# Shaping a nanobody against the resolvase RusA

The starting design is a nanobody (VHH) modelled with its CDR3 loop along an exposed strand of RusA, a prophage-encoded Holliday junction resolvase from Halanaerobium. All structures and binding effects described here are computed, and none has been measured.

Target sequence, possibly one domain of the protein: MEKFGFVVAGRPVPAQRMTQKSKWTKRARKSLQYQRDIAWLWKKASKGKKLKGDLKLSCEFYFNDKRHGDLSNLVKAVEDGLQYANAFDNDKQIKRYGKTGIFFDDEPRVVIRIEEI

Starting nanobody: DVQLVESGGGLVQAGGSLRLSCAASGFTVSNYAMYWGRQAPGKGREWVSGIYAKGSITAYASSVKGRFTISRDNAKNTLYLQMNNLKPEDTALYYCVKDDDVDVLALNFDGLTLYWGQGTQVTVSS

Residues are numbered sequentially along each chain, without an antibody numbering scheme.

In CDR3, the nanobody's Leu105 and Leu107 form backbone hydrogen bonds with the target's Val7 and Gly5, and Asn108 lies against the target's Phe4. The same loop reaches a target helix through Asp101 and Val104. In CDR2, Tyr52 and Ile57 meet the target's Ala9, while Ser56 hydrogen-bonds to its Glu107. The framework's Lys65 sits near a like charge, the target's Lys99.

Each variant makes one swap in the parent, meaning the best design so far.

## Leu107Val

The nanobody's Leu107 rests against the target's Gly5, Phe6 and Arg113. What happens with a shorter valine there?

Prediction: The variant ranks far lower, and the starting design remains the parent. No reliable binding arrangement emerges, so the contacts cannot show why. The starting interface may have little tolerance for a change along this strand.

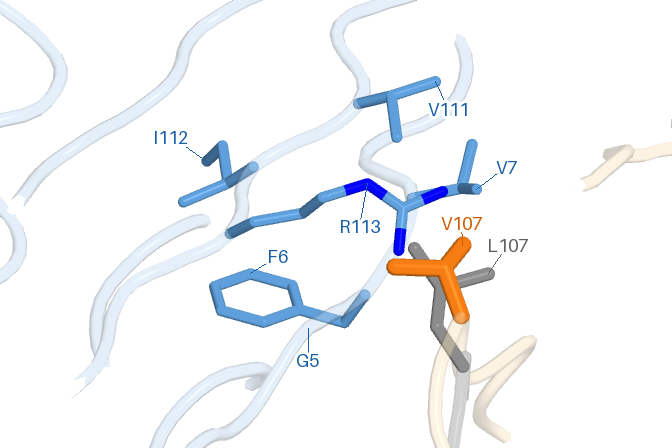
Leu107Val beside target Gly5, Phe6, Val111 and Arg113, with the old side chain gray, the new one orange and the target's residues blue. Each close-up shows one of several predicted models, with close polar atoms joined by dashes; the description keeps to bonds found in a majority of the models.

## Ile57Val

In CDR2, Ile57 touches the target's Ala9, Glu107 and Arg109. How does valine, one methyl group smaller, compare?

Prediction: This is a large predicted loss, and the swap is dropped. The model cannot place the nanobody with any certainty. Isoleucine's extra reach may help seat CDR2.

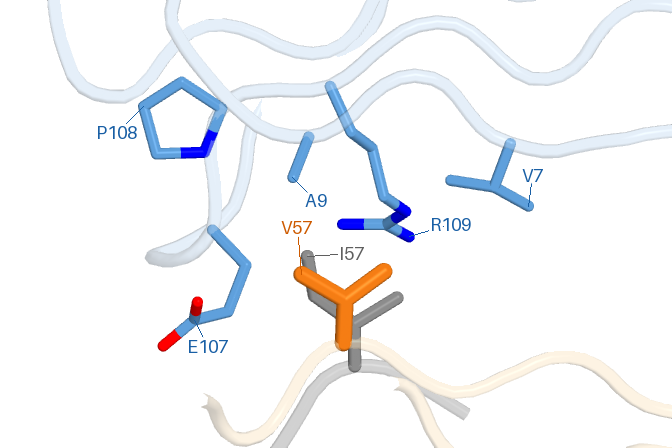
Ile57Val with target Ala9, Glu107 and Arg109.

## Leu105Asn

The nanobody's Leu105 both pairs its backbone with the target's Val7 and leans against that residue. What does a polar asparagine of similar size do?

Prediction: The variant is predicted to bind far more weakly, so leucine stays. Its position on the target is uncertain. Asparagine could still offer the backbone bond, but its amide is probably a poor partner for a nonpolar valine.

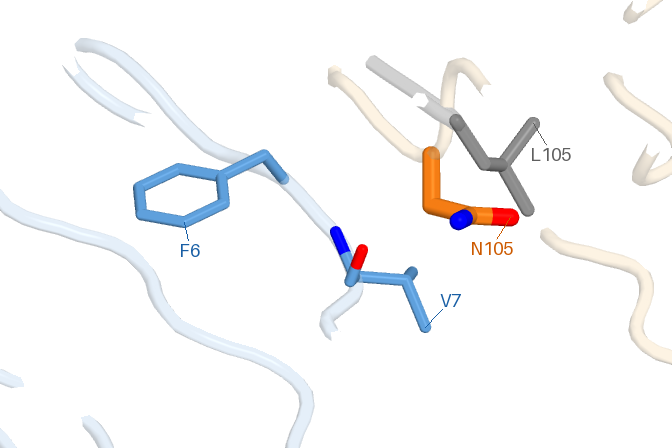
Leu105Asn, laid onto the earlier design's pose, with target Phe6 and Val7.

## Leu107Ile

Isoleucine has the same atoms as leucine but branches nearer the backbone. How does it fare in place of the nanobody's Leu107, against the target's Gly5, Phe6 and Arg113?

Prediction: It ranks far lower and is set aside. Without a dependable model of the complex, the cause is unclear, though side-chain shape evidently can matter even when size is unchanged.

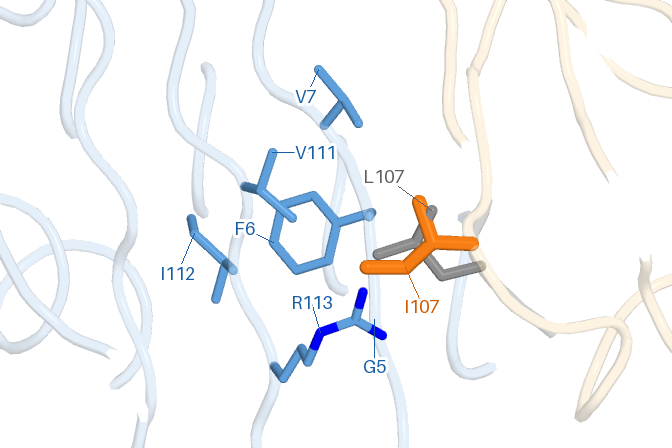
Leu107Ile with target Gly5, Phe6, Val111 and Arg113.

## Asp101Leu

Asp101 in CDR3 lies against the target's Lys44 and forms a salt bridge with it. What follows from substituting an uncharged leucine?

Prediction: A large predicted loss follows, and aspartate is retained. The variant finds no convincing placement. Leucine cannot pair with lysine's positive charge, which suggests that the salt bridge helps hold the loop to the helix.

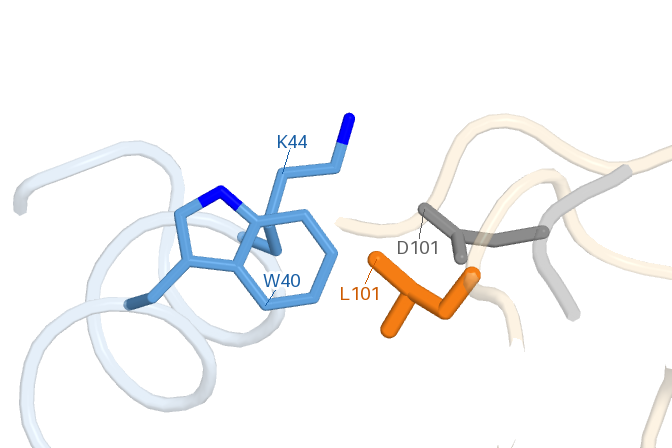
Asp101Leu with target Trp40 and Lys44.

## Tyr52Val

The nanobody's Tyr52 touches the target's small Ala9. What is the effect of trading its ring for valine?

Prediction: The variant ranks far below the parent and is discarded. How it would dock is unresolved. Valine may be too short to fill the ring's space or to support the shape of CDR2.

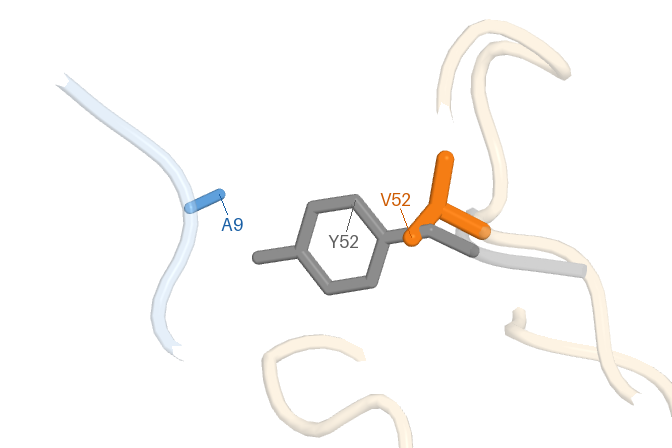
Tyr52Val with target Ala9.

## Tyr52Thr

Threonine is about valine's size but carries a hydroxyl, as tyrosine does. How does it perform in place of the nanobody's Tyr52, next to the target's Ala9?

Prediction: Binding is predicted to be far weaker, again with no trustworthy placement, and tyrosine stays. Both small replacements fare badly, so the ring's bulk is plausibly what this parent needs.

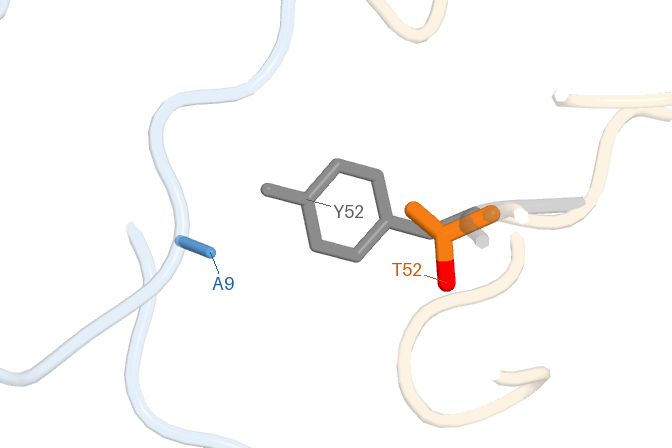
Tyr52Thr with target Ala9.

## Asn108Tyr

Asn108 in CDR3 contacts the target's Phe4 and hydrogen-bonds to the backbone of its Gly5. What happens when tyrosine takes over?

Prediction: The variant ranks higher and becomes the parent. Tyr108 gives up the hydrogen bond but lies across the target's Lys3, Phe4 and Gly5. A broad ring can cover both an aromatic neighbour and the hydrocarbon stem of a lysine, and that coverage likely outweighs the lost bond.

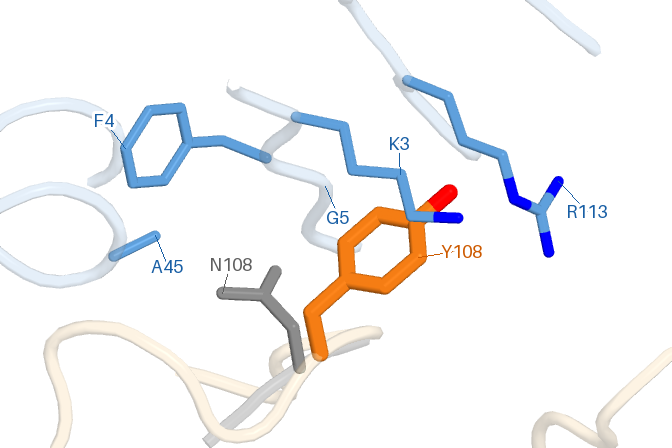
Asn108Tyr with target Lys3, Phe4, Gly5 and Arg113.

## Leu107Phe

With Tyr108 next door, the nanobody's Leu107 still meets the target's Gly5, Phe6 and Arg113. How does an aromatic ring do at this position?

Prediction: The result is a large predicted loss, and the parent is unchanged. The model settles on no clear complex. Phenylalanine may be too bulky for a spot where the two backbones must approach closely.

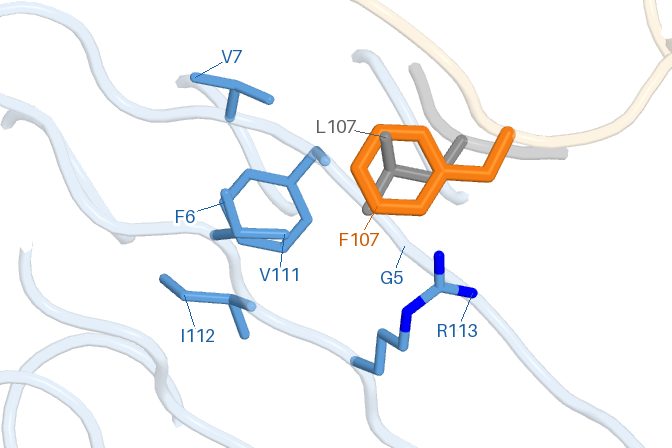
Leu107Phe with target Gly5, Phe6, Val111 and Arg113.

## Ile57Val alongside Tyr108

The nanobody's Ile57 spans the target's Ala9, Glu107 and Arg109. What does shortening it to valine do in the current parent?

Prediction: The variant ranks lower, so isoleucine is kept. This time the contacts can be read: Val57 holds on to Glu107 and Arg109 but loses Ala9. The nanobody's Val104 and Leu112 pick up the target's Ala45, apparently without making up the difference. Valine's poorer showing in both parents fits a need for isoleucine's reach.

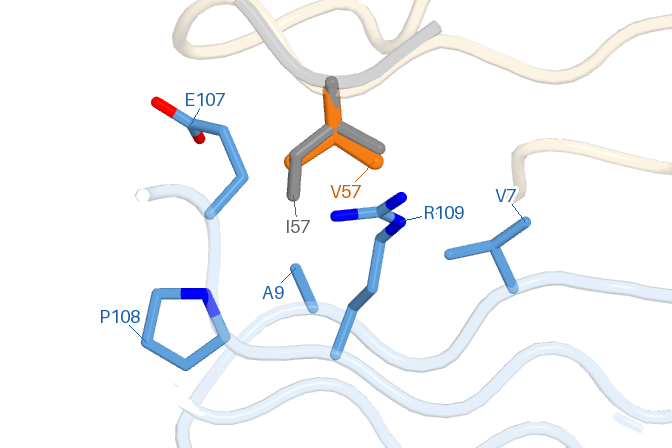
Ile57Val with target Ala9, Glu107 and Arg109.

## Leu107Ile alongside Tyr108

How does isoleucine compare with the nanobody's Leu107 against the target's Gly5, Phe6 and Arg113, now that its neighbour is tyrosine?

Prediction: It is predicted to bind more weakly and is not carried forward. Ile107 preserves the backbone bond to Gly5 and the contacts with Gly5 and Arg113, but loses Phe6. Elsewhere, the nanobody's Val104 gains the target's Ala45, and its Lys65 moves away from the target's Lys99. Those shifts look helpful, so a poorer local fit at 107 is the likelier cause.

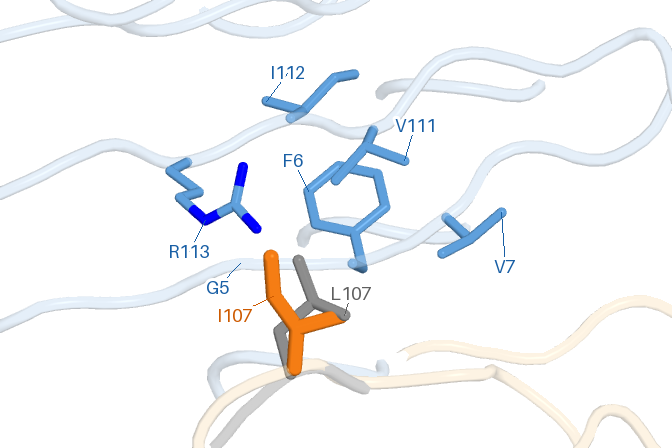
Leu107Ile with target Gly5, Phe6, Val111 and Arg113.

## Leu112Thr

Leu112 in CDR3 only grazes the target's Lys44, Ala45 and Lys47. What comes of a smaller, more polar threonine?

Prediction: The variant ranks far lower, and leucine stays. Thr112 makes no lasting contact with the target. Losing such light contacts hardly explains so large a drop; leucine may also help hold CDR3 in shape.

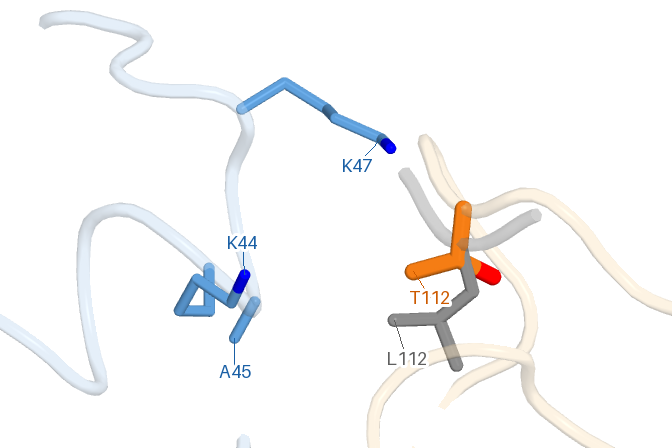
Leu112Thr with target Lys44, Ala45 and Lys47.

## Leu107Val alongside Tyr108

The nanobody's Leu107 continues to sit against the target's Gly5, Phe6 and Arg113. What does valine do there in the tyrosine-bearing parent?

Prediction: This is a predicted gain, and the variant becomes the parent. Val107 keeps the backbone bond and touches the target's Gly5, Val111 and Arg113. The nanobody's Lys65 gains a hydrogen bond to the target's Tyr62, and its Asp110 meets the target's Lys3, while its Tyr52 leaves Ala9.

The same swap ranked far lower beside Asn108, so its value depends on its neighbour. Val107 lacks the Phe6 contact here, just as Ile107 did, so that contact alone cannot explain the ranking. Perhaps, with Tyr108 holding the loop, the smaller side chain lets the nanobody settle differently.

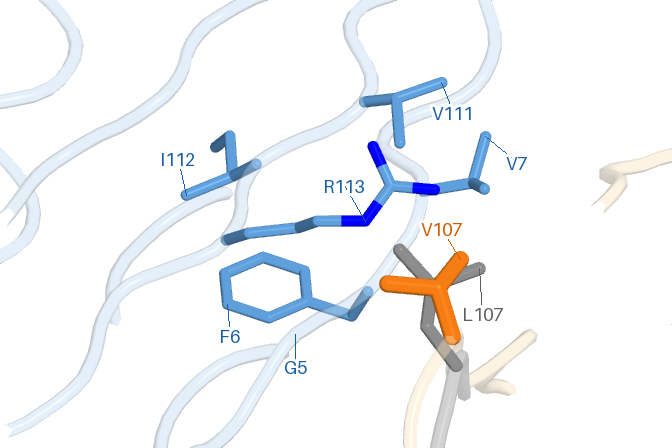
Leu107Val with target Gly5, Phe6, Val111 and Arg113.

## Gly111Leu

The nanobody's Gly111 makes only glancing contact with the target's Phe4, Ala45 and Lys47. What happens when it acquires a leucine side chain?

Prediction: The variant is predicted to bind far more weakly, and glycine is retained. Leu111 does press against Phe4, but the nanobody's Val104 loses the target's Leu41, and its Thr113 loses a hydrogen bond to the target's Lys47. The added bulk, or the loss of glycine's flexibility, probably displaces the loop.

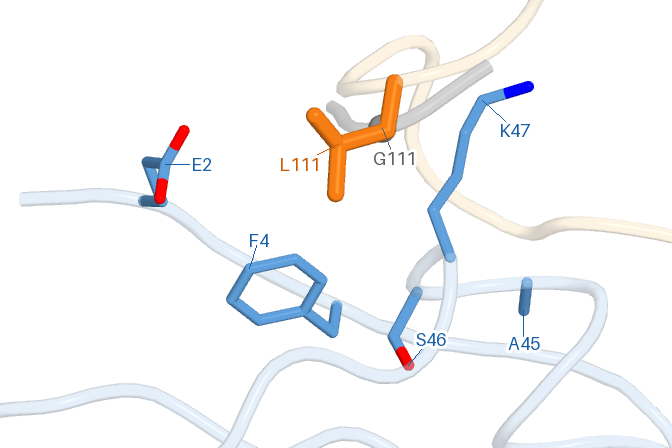
Gly111Leu with target Phe4, Ala45 and Lys47.

## Val104Trp

Val104 in CDR3 sits against Leu41 and Lys44 of the target's helix. How does a much larger tryptophan fare?

Prediction: It brings a large predicted loss and is dropped. Trp104 contacts the target's Phe6, Lys44 and Ala45, leaving Leu41. Those contacts do not explain the drop, but the rigid double ring may fit awkwardly between helix and strand.

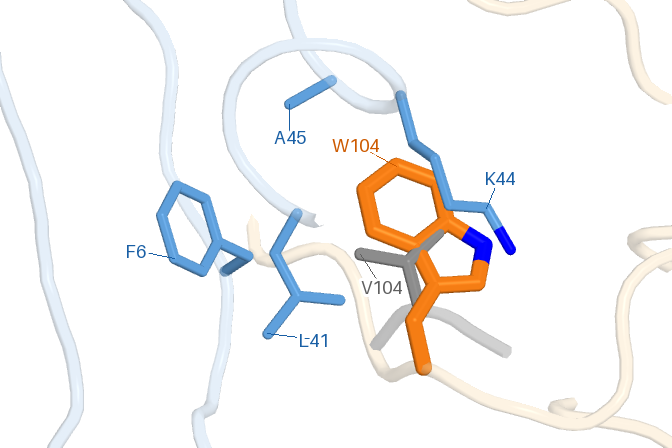
Val104Trp with target Phe6, Leu41, Lys44 and Ala45.

## Val104Leu

Leucine is one carbon larger than valine. What does it do in place of the nanobody's Val104, which touches the target's Leu41 and Lys44?

Prediction: The variant ranks higher and takes over as parent. Leu104 reaches the target's Phe6, Lys44 and Ala45, the same partners as tryptophan. The difference therefore probably lies in fit, with leucine long enough to bridge helix and strand yet small enough to avoid crowding.

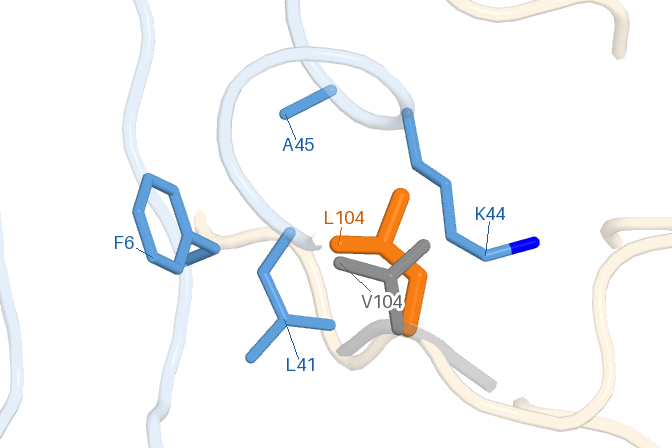
Val104Leu with target Phe6, Leu41, Lys44 and Ala45.

## The resulting design

The best design overall is Val104Leu/Leu107Val/Asn108Tyr, which ranks far higher than the start and has a confidently modelled interface.

Final nanobody: DVQLVESGGGLVQAGGSLRLSCAASGFTVSNYAMYWGRQAPGKGREWVSGIYAKGSITAYASSVKGRFTISRDNAKNTLYLQMNNLKPEDTALYYCVKDDDVDLLAVYFDGLTLYWGQGTQVTVSS

In this model, the nanobody's Val107 also touches the target's Phe6, and its Tyr108 lies against the target's Lys3, Phe4 and Arg113. The nanobody's Asp103 meets the target's Trp40, and its Leu112 rests on the target's Ala45.

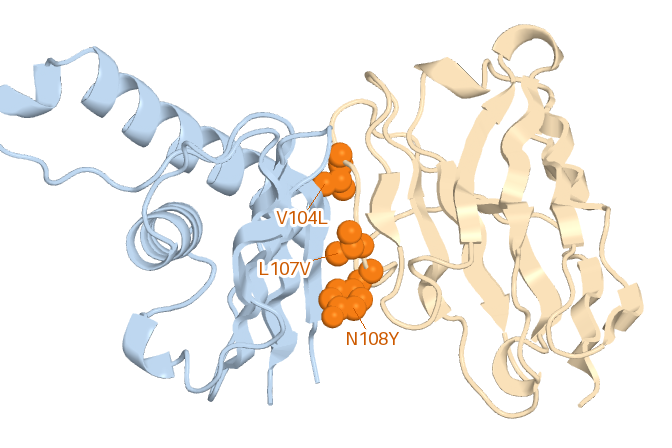
The whole final complex, with the target pale blue, the nanobody pale orange and the side chains that differ from the start as orange spheres.

## What this target wants from a binder

The predictions favor a CDR3 that pairs its backbone with the target's Gly5 and Val7 through nanobody positions 107 and 105. Along that strand they favor nonpolar leucine at 105, tyrosine at 108 and, once that tyrosine is present, compact valine at 107. Toward the target's helix, they favor medium-sized leucine at 104 and negatively charged Asp101 opposite the target's Lys44. In CDR2 they favor Ile57, which reaches the target's Ala9, and Tyr52, although that position was varied only in the starting design.

They disfavor large rings at nanobody positions 104 and 107, isoleucine at 107, asparagine at 105, leucine at 101, and smaller side chains at 52 and 57. They also favor leaving the nanobody's Gly111 and Leu112 alone, however light their contacts appear.